Designing a minibinder against a Chloroflexota hydrogenase maturation protease

The target, a hydrogenase maturation protease from Chloroflexota, has this sequence: MEASRNDSASPLNITSADWQNLPRTLIVGYGNPDRQDDGVAWQVLHTIAQRFQIPISSDTDLGIFPEGNQLDFWFNLQLMPEMAPDMVEYERICFIDAHTGAIPQQIRIEPIQSKFQNSPLTHHLTPETIVSMLEHLYQHTPQAILVSIRGYQFRFERSLSPETYILSQQAAERIISWILSGQIEE

The starting minibinder is: RRRRLTDEEEEFIENFKDMLLELAMFLLDIYFNGDVSEEEREDLKEILRKLFDILKIIKKLLR

Predicted starting complex, target first:
Amino acid sequence: MEASRNDSASPLNITSADWQNLPRTLIVGYGNPDRQDDGVAWQVLHTIAQRFQIPISSDTDLGIFPEGNQLDFWFNLQLMPEMAPDMVEYERICFIDAHTGAIPQQIRIEPIQSKFQNSPLTHHLTPETIVSMLEHLYQHTPQAILVSIRGYQFRFERSLSPETYILSQQAAERIISWILSGQIEE
Amino acid sequence: RRRRLTDEEEEFIENFKDMLLELAMFLLDIYFNGDVSEEEREDLKEILRKLFDILKIIKKLLR
């Protein structure tokens, strides 16, 4: 009576046969999980990992995991420049963050353009800057997308607002579709 | 079992890591936004790659 116990954790499990031949892909989430919806990227990573049956702990400070697979995950509070050398190993990179309404869409998925940011000493690194570093310092040009998810509540607690939790599940499904097909849908 | 750093050793290494990160960010700005020659740009590229490798190793040491 052991065969179906794990199926209750993810209703549409993706088997290893479905993704072993896909390009090496890294899913990078960033934000602060101690600030409600600013942690939405962590929830998205968790949801995707469950669908691919990749074990994931509740602890957000693991580095790249499971490391060395066709699909790996990385979560940080913010993007750091020394992350770039580890990203060279991936053909595709998906960046995930929260936004506070500066973007009209509740979920925006877009290809990342290589562009180095102004004033990097005084601002957080952008996905565009990391892609520019990969291109110019490492001669590496991955297929890269940015998924920006609307947050509504940012109090000091770890739970997502109900609105952003729903968006996290929708974003996860669109990212899973991109992982499997290589295409941005909708 | 990995040898554990003392609190004083860890603090020194953390401060040094922060200074190296600040240097790396400054040199990145010069590489992309500065008025540098091709020779300077190639030197900066090599320095930056080495700095990021060092920063990675220091972060592993502090983990």

Every structure and binding outcome here is a computed prediction, and none has been measured.

What does E22D/F32Y do to the binder's first helix? E22 only grazes target L121, while F32 rests against target F116, S132, M133 and H136. Predicted binding is about unchanged, so the starting design stays. D22 hydrogen-bonds to target H123. Y32 keeps F116 and hydrogen-bonds to S132 but leaves M133 and H136, so polar gains may offset lost packing.

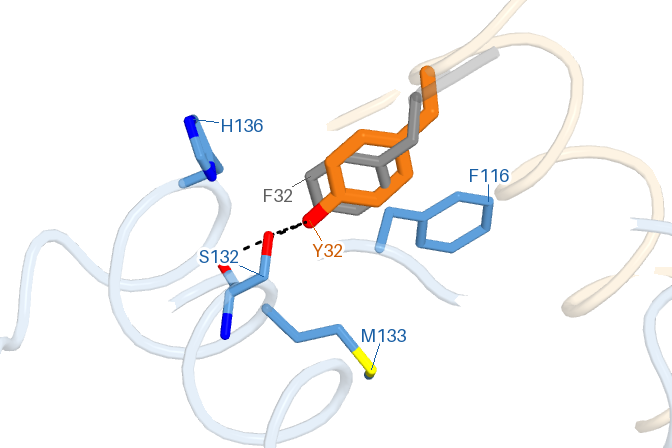
F32Y with target F116, S132, M133 and H136, showing the old side chain in gray, the new in orange and target residues in blue. These views use one predicted model apiece and draw its polar contacts as dashes; only those that persist from model to model count as bonds in the text.

How does L21T/R63H fare? L21, in the first helix, touches target M80 and P81, and the terminal R63 brushes target L62 and G63. The pair is predicted to be tolerated, without gain, and is not kept. T21 reaches the same partners as leucine, probably helped by its methyl group. H63 has no lasting contact, but arginine had little to lose.

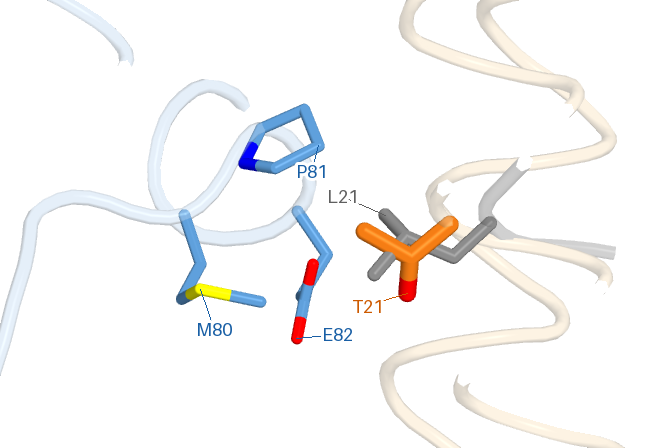
L21T beside target M80, P81 and E82.

What follows from L28N/Y31F/K56W? In the first helix, L28 touches target F116 and M133, and Y31 touches target H136 and L137. K56, in the second helix, meets target P85 and forms a salt bridge with D86. The variant is far less likely to bind, by the model, and is dropped. It has no reliable bound pose, so contacts cannot explain the result. A polar amide among greasy side chains and the loss of a charge pair are both plausible costs.

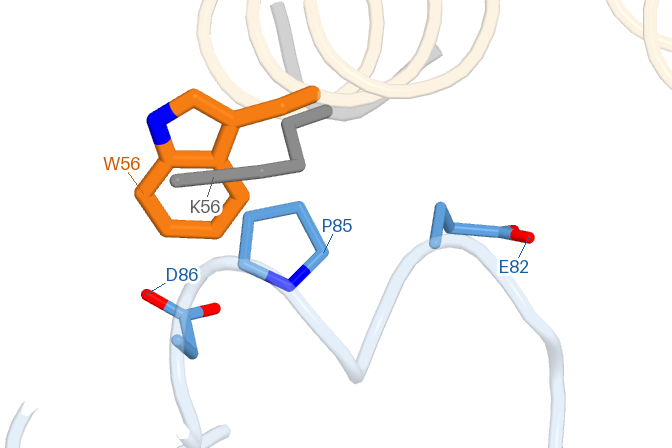
K56W with target E82, P85 and D86.

Now take L21I/M25F/F52V: how does binding respond? L21 lies against target M80 and P81, and M25, a turn along, against target P81, P120 and L125. F52, in the second helix, spans target P81, E82, P85 and M133. The variant is predicted to bind more weakly and is set aside. I21 and F25 both lose P81, with F25 touching target H123 and L125, and V52 keeps only P81 and P85. Poorer coverage of this nonpolar surface is a likely cause, though no single mutation can be blamed.

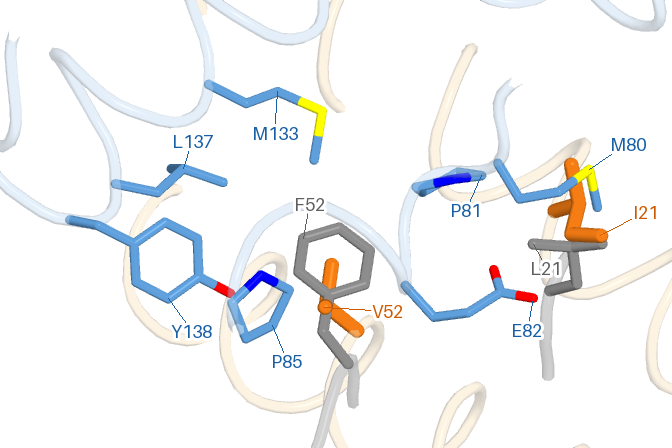
F52V and L21I with target M80, P81, E82, P85, M133, L137 and Y138.

What if F32Y comes as F32Y/K56Q? F32 sits among target F116, S132, M133 and H136, and K56 pairs with target D86 beside P85. The combination is predicted to weaken binding and is discarded. Y32 behaves as before, while Q56 keeps P85 and replaces the salt bridge with a hydrogen bond. Since F32Y was tolerated alongside E22D, suspicion falls on the lost positive charge.

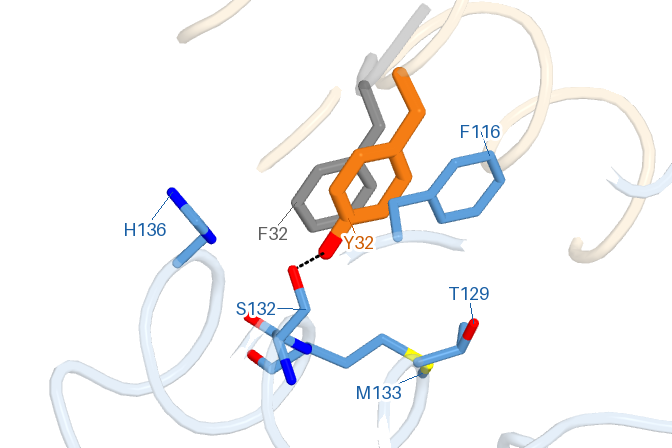
F32Y with target F116, T129, S132, M133 and H136.

What is the effect of L28V/F32M? These neighbors on one face of the first helix both touch target F116 and M133, and F32 also meets S132 and H136. The model predicts severely impaired binding, so neither is kept. M32 retains most of the ring's partners, but V28 makes no steady contact. Valine is probably too short to fill leucine's place, and it also suits a helix less well.

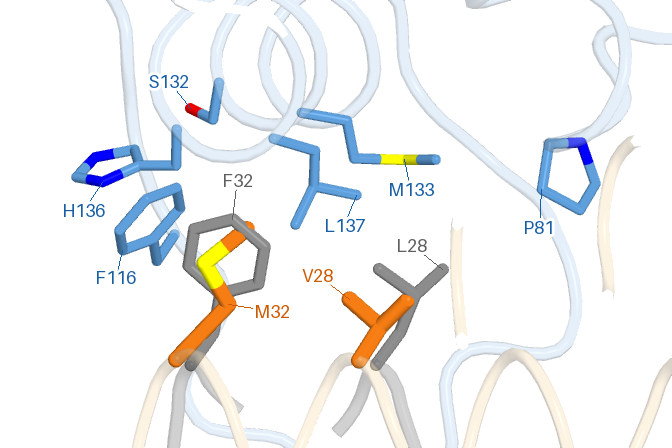
F32M and L28V with target P81, F116, S132, M133, H136 and L137.

How does the design respond to K56N/R63N? K56 touches target P85 and pairs with D86, while R63 only skims target L62 and G63. This variant is less likely to bind, by the model, and the starting design stands. N56 keeps P85 and hydrogen-bonds to target D86 and the E82 backbone, and N63 has no stable partner. Although binder K60 picks up a salt bridge to D86, a neutral amide at 56 again seems a poor substitute.

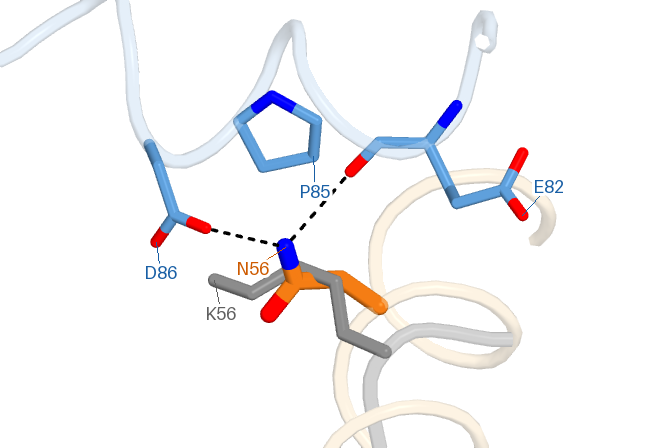
K56N beside target E82, P85 and D86.

Where does K17Y/F52L lead? K17, in the first helix, has no steady target contact, and F52 covers target P81, E82, P85 and M133. The variant is predicted to bind more tightly and becomes the best design so far. Y17 leans on target E82 and hydrogen-bonds to it. L52 trades E82 for target Y138, and binder R63 gains a salt bridge to target D61. Tyrosine may put an idle position to work, and leucine may fit its nonpolar surroundings better, but their shares cannot be separated.

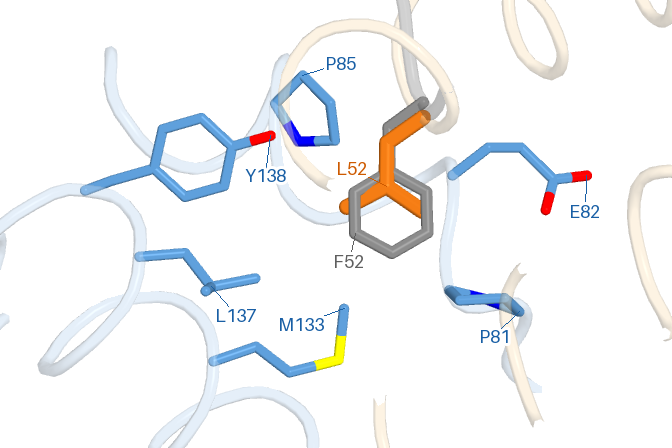
F52L with target P81, E82, P85, M133, L137 and Y138.

On this new background, what does L28V/F32K/L52M do? All three original binder residues touch target M133. L28 and F32 also meet target F116, F32 meets H136, and L52 meets P81, P85 and Y138. The mutations are predicted to be very damaging and are rejected. V28 and K32 keep F116, K32 hydrogen-bonds to the target's Q117 backbone and N118, and M52 touches target P81, E82 and P85. None reaches M133, suggesting that new hydrogen bonds cannot repay its lost packing.

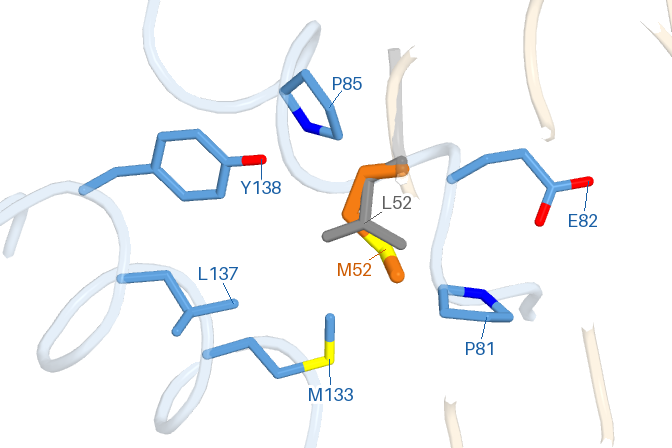
L52M with target P81, E82, P85, M133, L137 and Y138.

Does D29E/R63N make a difference? D29, in the first helix, touches target P120, and R63 now pairs with target D61. Predicted binding hardly moves, and the best design so far stays. E29 still touches P120, while N63 loses the salt bridge. A charge pair at the end of the chain, probably exposed to water, seems to be worth little.

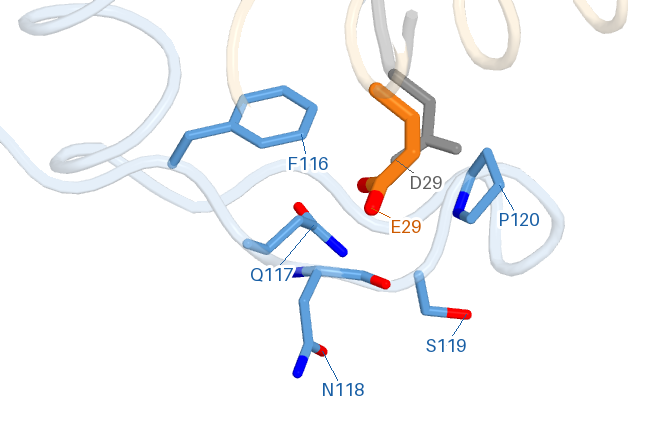
D29E beside the target loop F116, Q117, N118, S119 and P120.

What about F32P/L48I? F32 contacts target F116, M133 and H136, and L48, in the second helix, contacts target L137. The pair is predicted to impair binding and is not adopted. I48 keeps L137, but P32 holds only F116. Proline is the likelier culprit, since it lacks the ring's reach and cannot donate a helical backbone hydrogen bond.

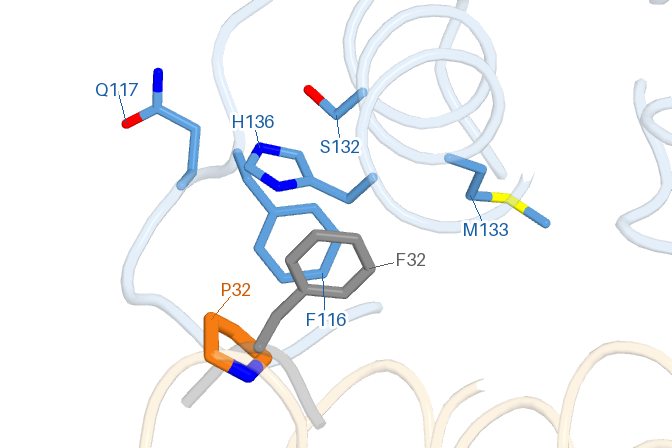
F32P with target F116, Q117, S132, M133 and H136.

What happens with Y17R/L52A? Y17 hydrogen-bonds to target E82, and L52 sits among target P81, P85, M133 and Y138. The variant is predicted to bind much more weakly and is dropped. R17 finds no steady partner, despite a charge opposite to that of E82, and A52 touches only P85. Alanine probably leaves a hollow, and the tyrosine contact disappears at the same time.

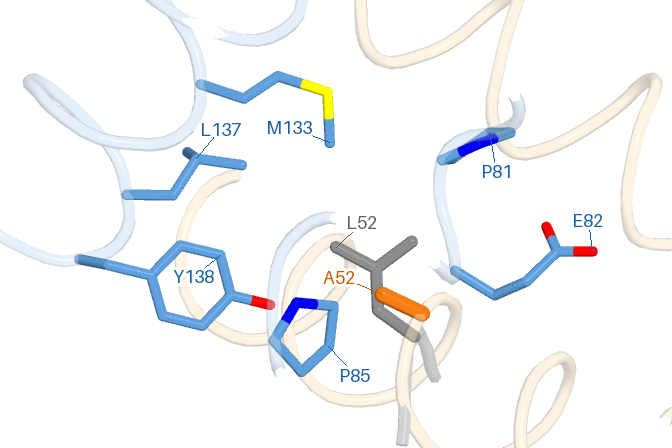
L52A with target P81, E82, P85, M133, L137 and Y138.

How does L21W/K45W turn out? L21 touches target M80 and P81, and K45, in the second helix, touches target L137. The model predicts weaker binding, so both are left behind. W21 keeps its partners and adds target H123, while W45 keeps L137 and hydrogen-bonds to its backbone. The only loss is binder R63's apparently dispensable salt bridge, so the contacts do not explain this outcome.

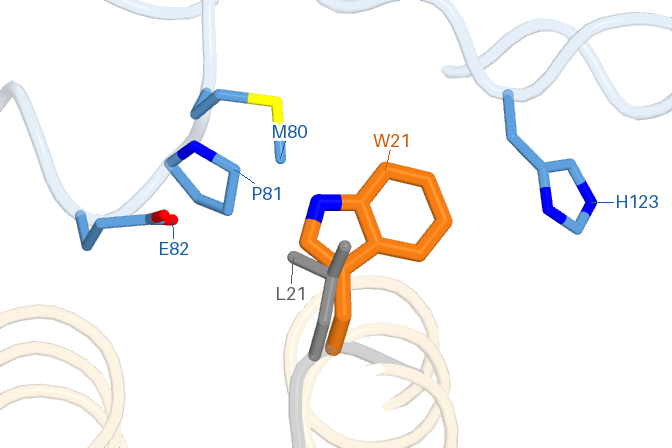
L21W with target M80, P81, E82 and H123.

What does R49M/L55K change in the second helix? R49 lies on target L137 and Y138 and hydrogen-bonds to the L137 backbone, while L55 touches target E82. The mutations are predicted to be tolerated, with no advantage, and are not carried forward. M49 keeps both partners without the hydrogen bond, suggesting that nonpolar contact suffices. K55 forms a salt bridge with E82 as binder K59 loses its own, which may be an even exchange.

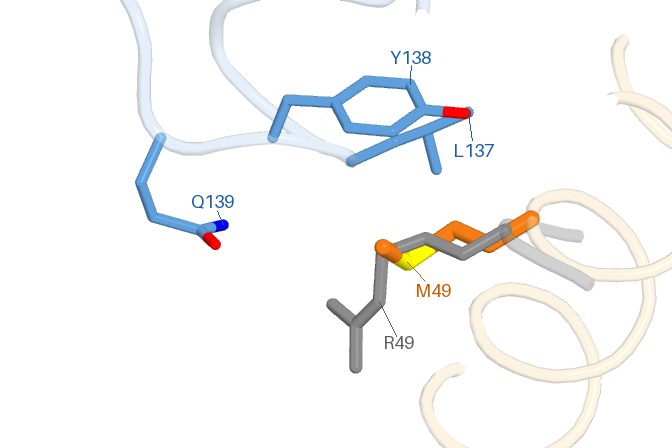
R49M beside target L137, Y138 and Q139.

How does R49I/K56R/K59V compare? Along the second helix, R49 meets target L137 and Y138, K56 pairs with target D86, and K59 pairs with target E82. Together the mutations are predicted to strengthen binding, giving a new best design so far. I49 keeps both partners, R56 lies along P85 and D86, and V59 touches E82. Binder N33 also gains a hydrogen bond to the target's Q117 backbone. Both salt bridges vanish, so better packing may be responsible, with a positive charge still near D86. No one mutation can take the credit.

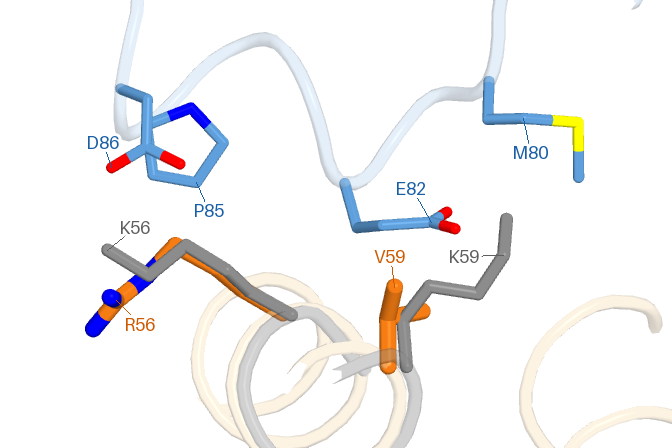
K56R and K59V with target M80, E82, P85 and D86.

From there, what does D29G/Y31F/L55M do? D29 touches target P120, Y31 touches target L137, and L55 touches target E82. The variant is about as likely to bind, by the model, and is not kept. G29 loses its contact, F31 adds target H136, and M55 stays on E82. Binder M25 and L28 let go of target P120 and F116 respectively, so gains and losses may roughly cancel.

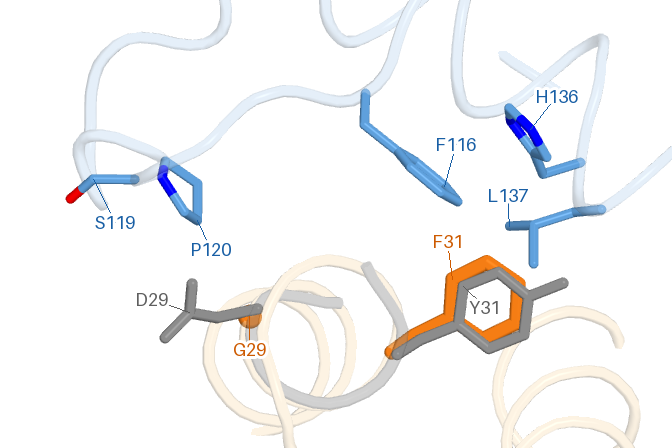
Y31F and D29G with target F116, S119, P120, H136 and L137.

And what of Y31F/N33E, near the end of the first helix? Y31 rests on target L137, and N33 hydrogen-bonds to the target's Q117 backbone. Predicted binding stays much the same, and the best design so far remains. F31 again touches target H136 and L137, while E33 trades the hydrogen bond for contact with target F116. Neither that bond nor the tyrosine hydroxyl appears essential.

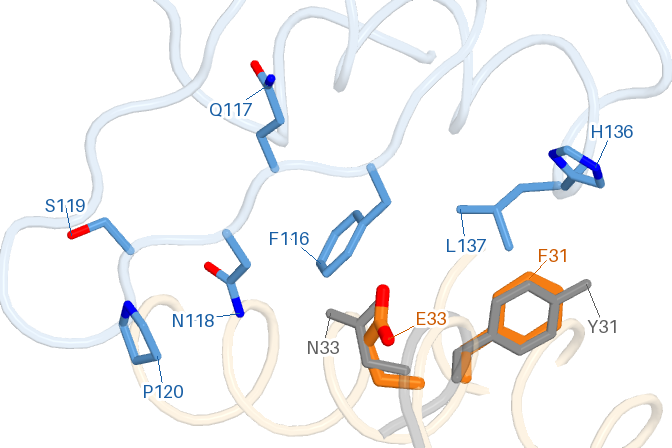
N33E and Y31F with target F116, Q117, N118, S119, P120, H136 and L137.

The best design overall carries K17Y/R49I/F52L/K56R/K59V. It has a confidently modelled interface and is predicted to bind more tightly than the starting design. Its sequence is: RRRRLTDEEEEFIENFYDMLLELAMFLLDIYFNGDVSEEEREDLKEILIKLLDILRIIVKLLR

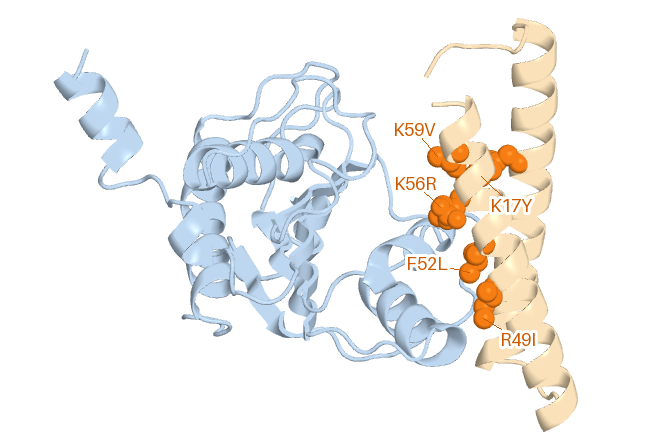
The final complex, with the target in pale blue, the binder in pale orange and the side chains that differ from the start as orange spheres.

The predictions favor a binder that covers the target's nonpolar surface around P81, F116, M133, L137 and Y138. Leucine at binder position 28, an aromatic ring at 32 and leucine at 52 appear to carry the interface, converging on target M133. Binder L21 and M25 extend the cover toward target M80 and P120, while Y31, L48 and I49 flank target L137. On the acidic side, the predictions favor binder Y17 and V59 against target E82, and a long, positive side chain at 56 near target D86. Binder positions 29, 33, 55 and 63 appear more forgiving.

They disfavor smaller residues at binder positions 28 and 52, proline or lysine at 32, neutral residues at 56, and tryptophans at 21 and 45 together. Each was tried alongside other mutations, so these individual preferences are inferences. Across the variants, extra hydrogen bonds and salt bridges are a poorer guide to predicted binding than well-fitted nonpolar packing.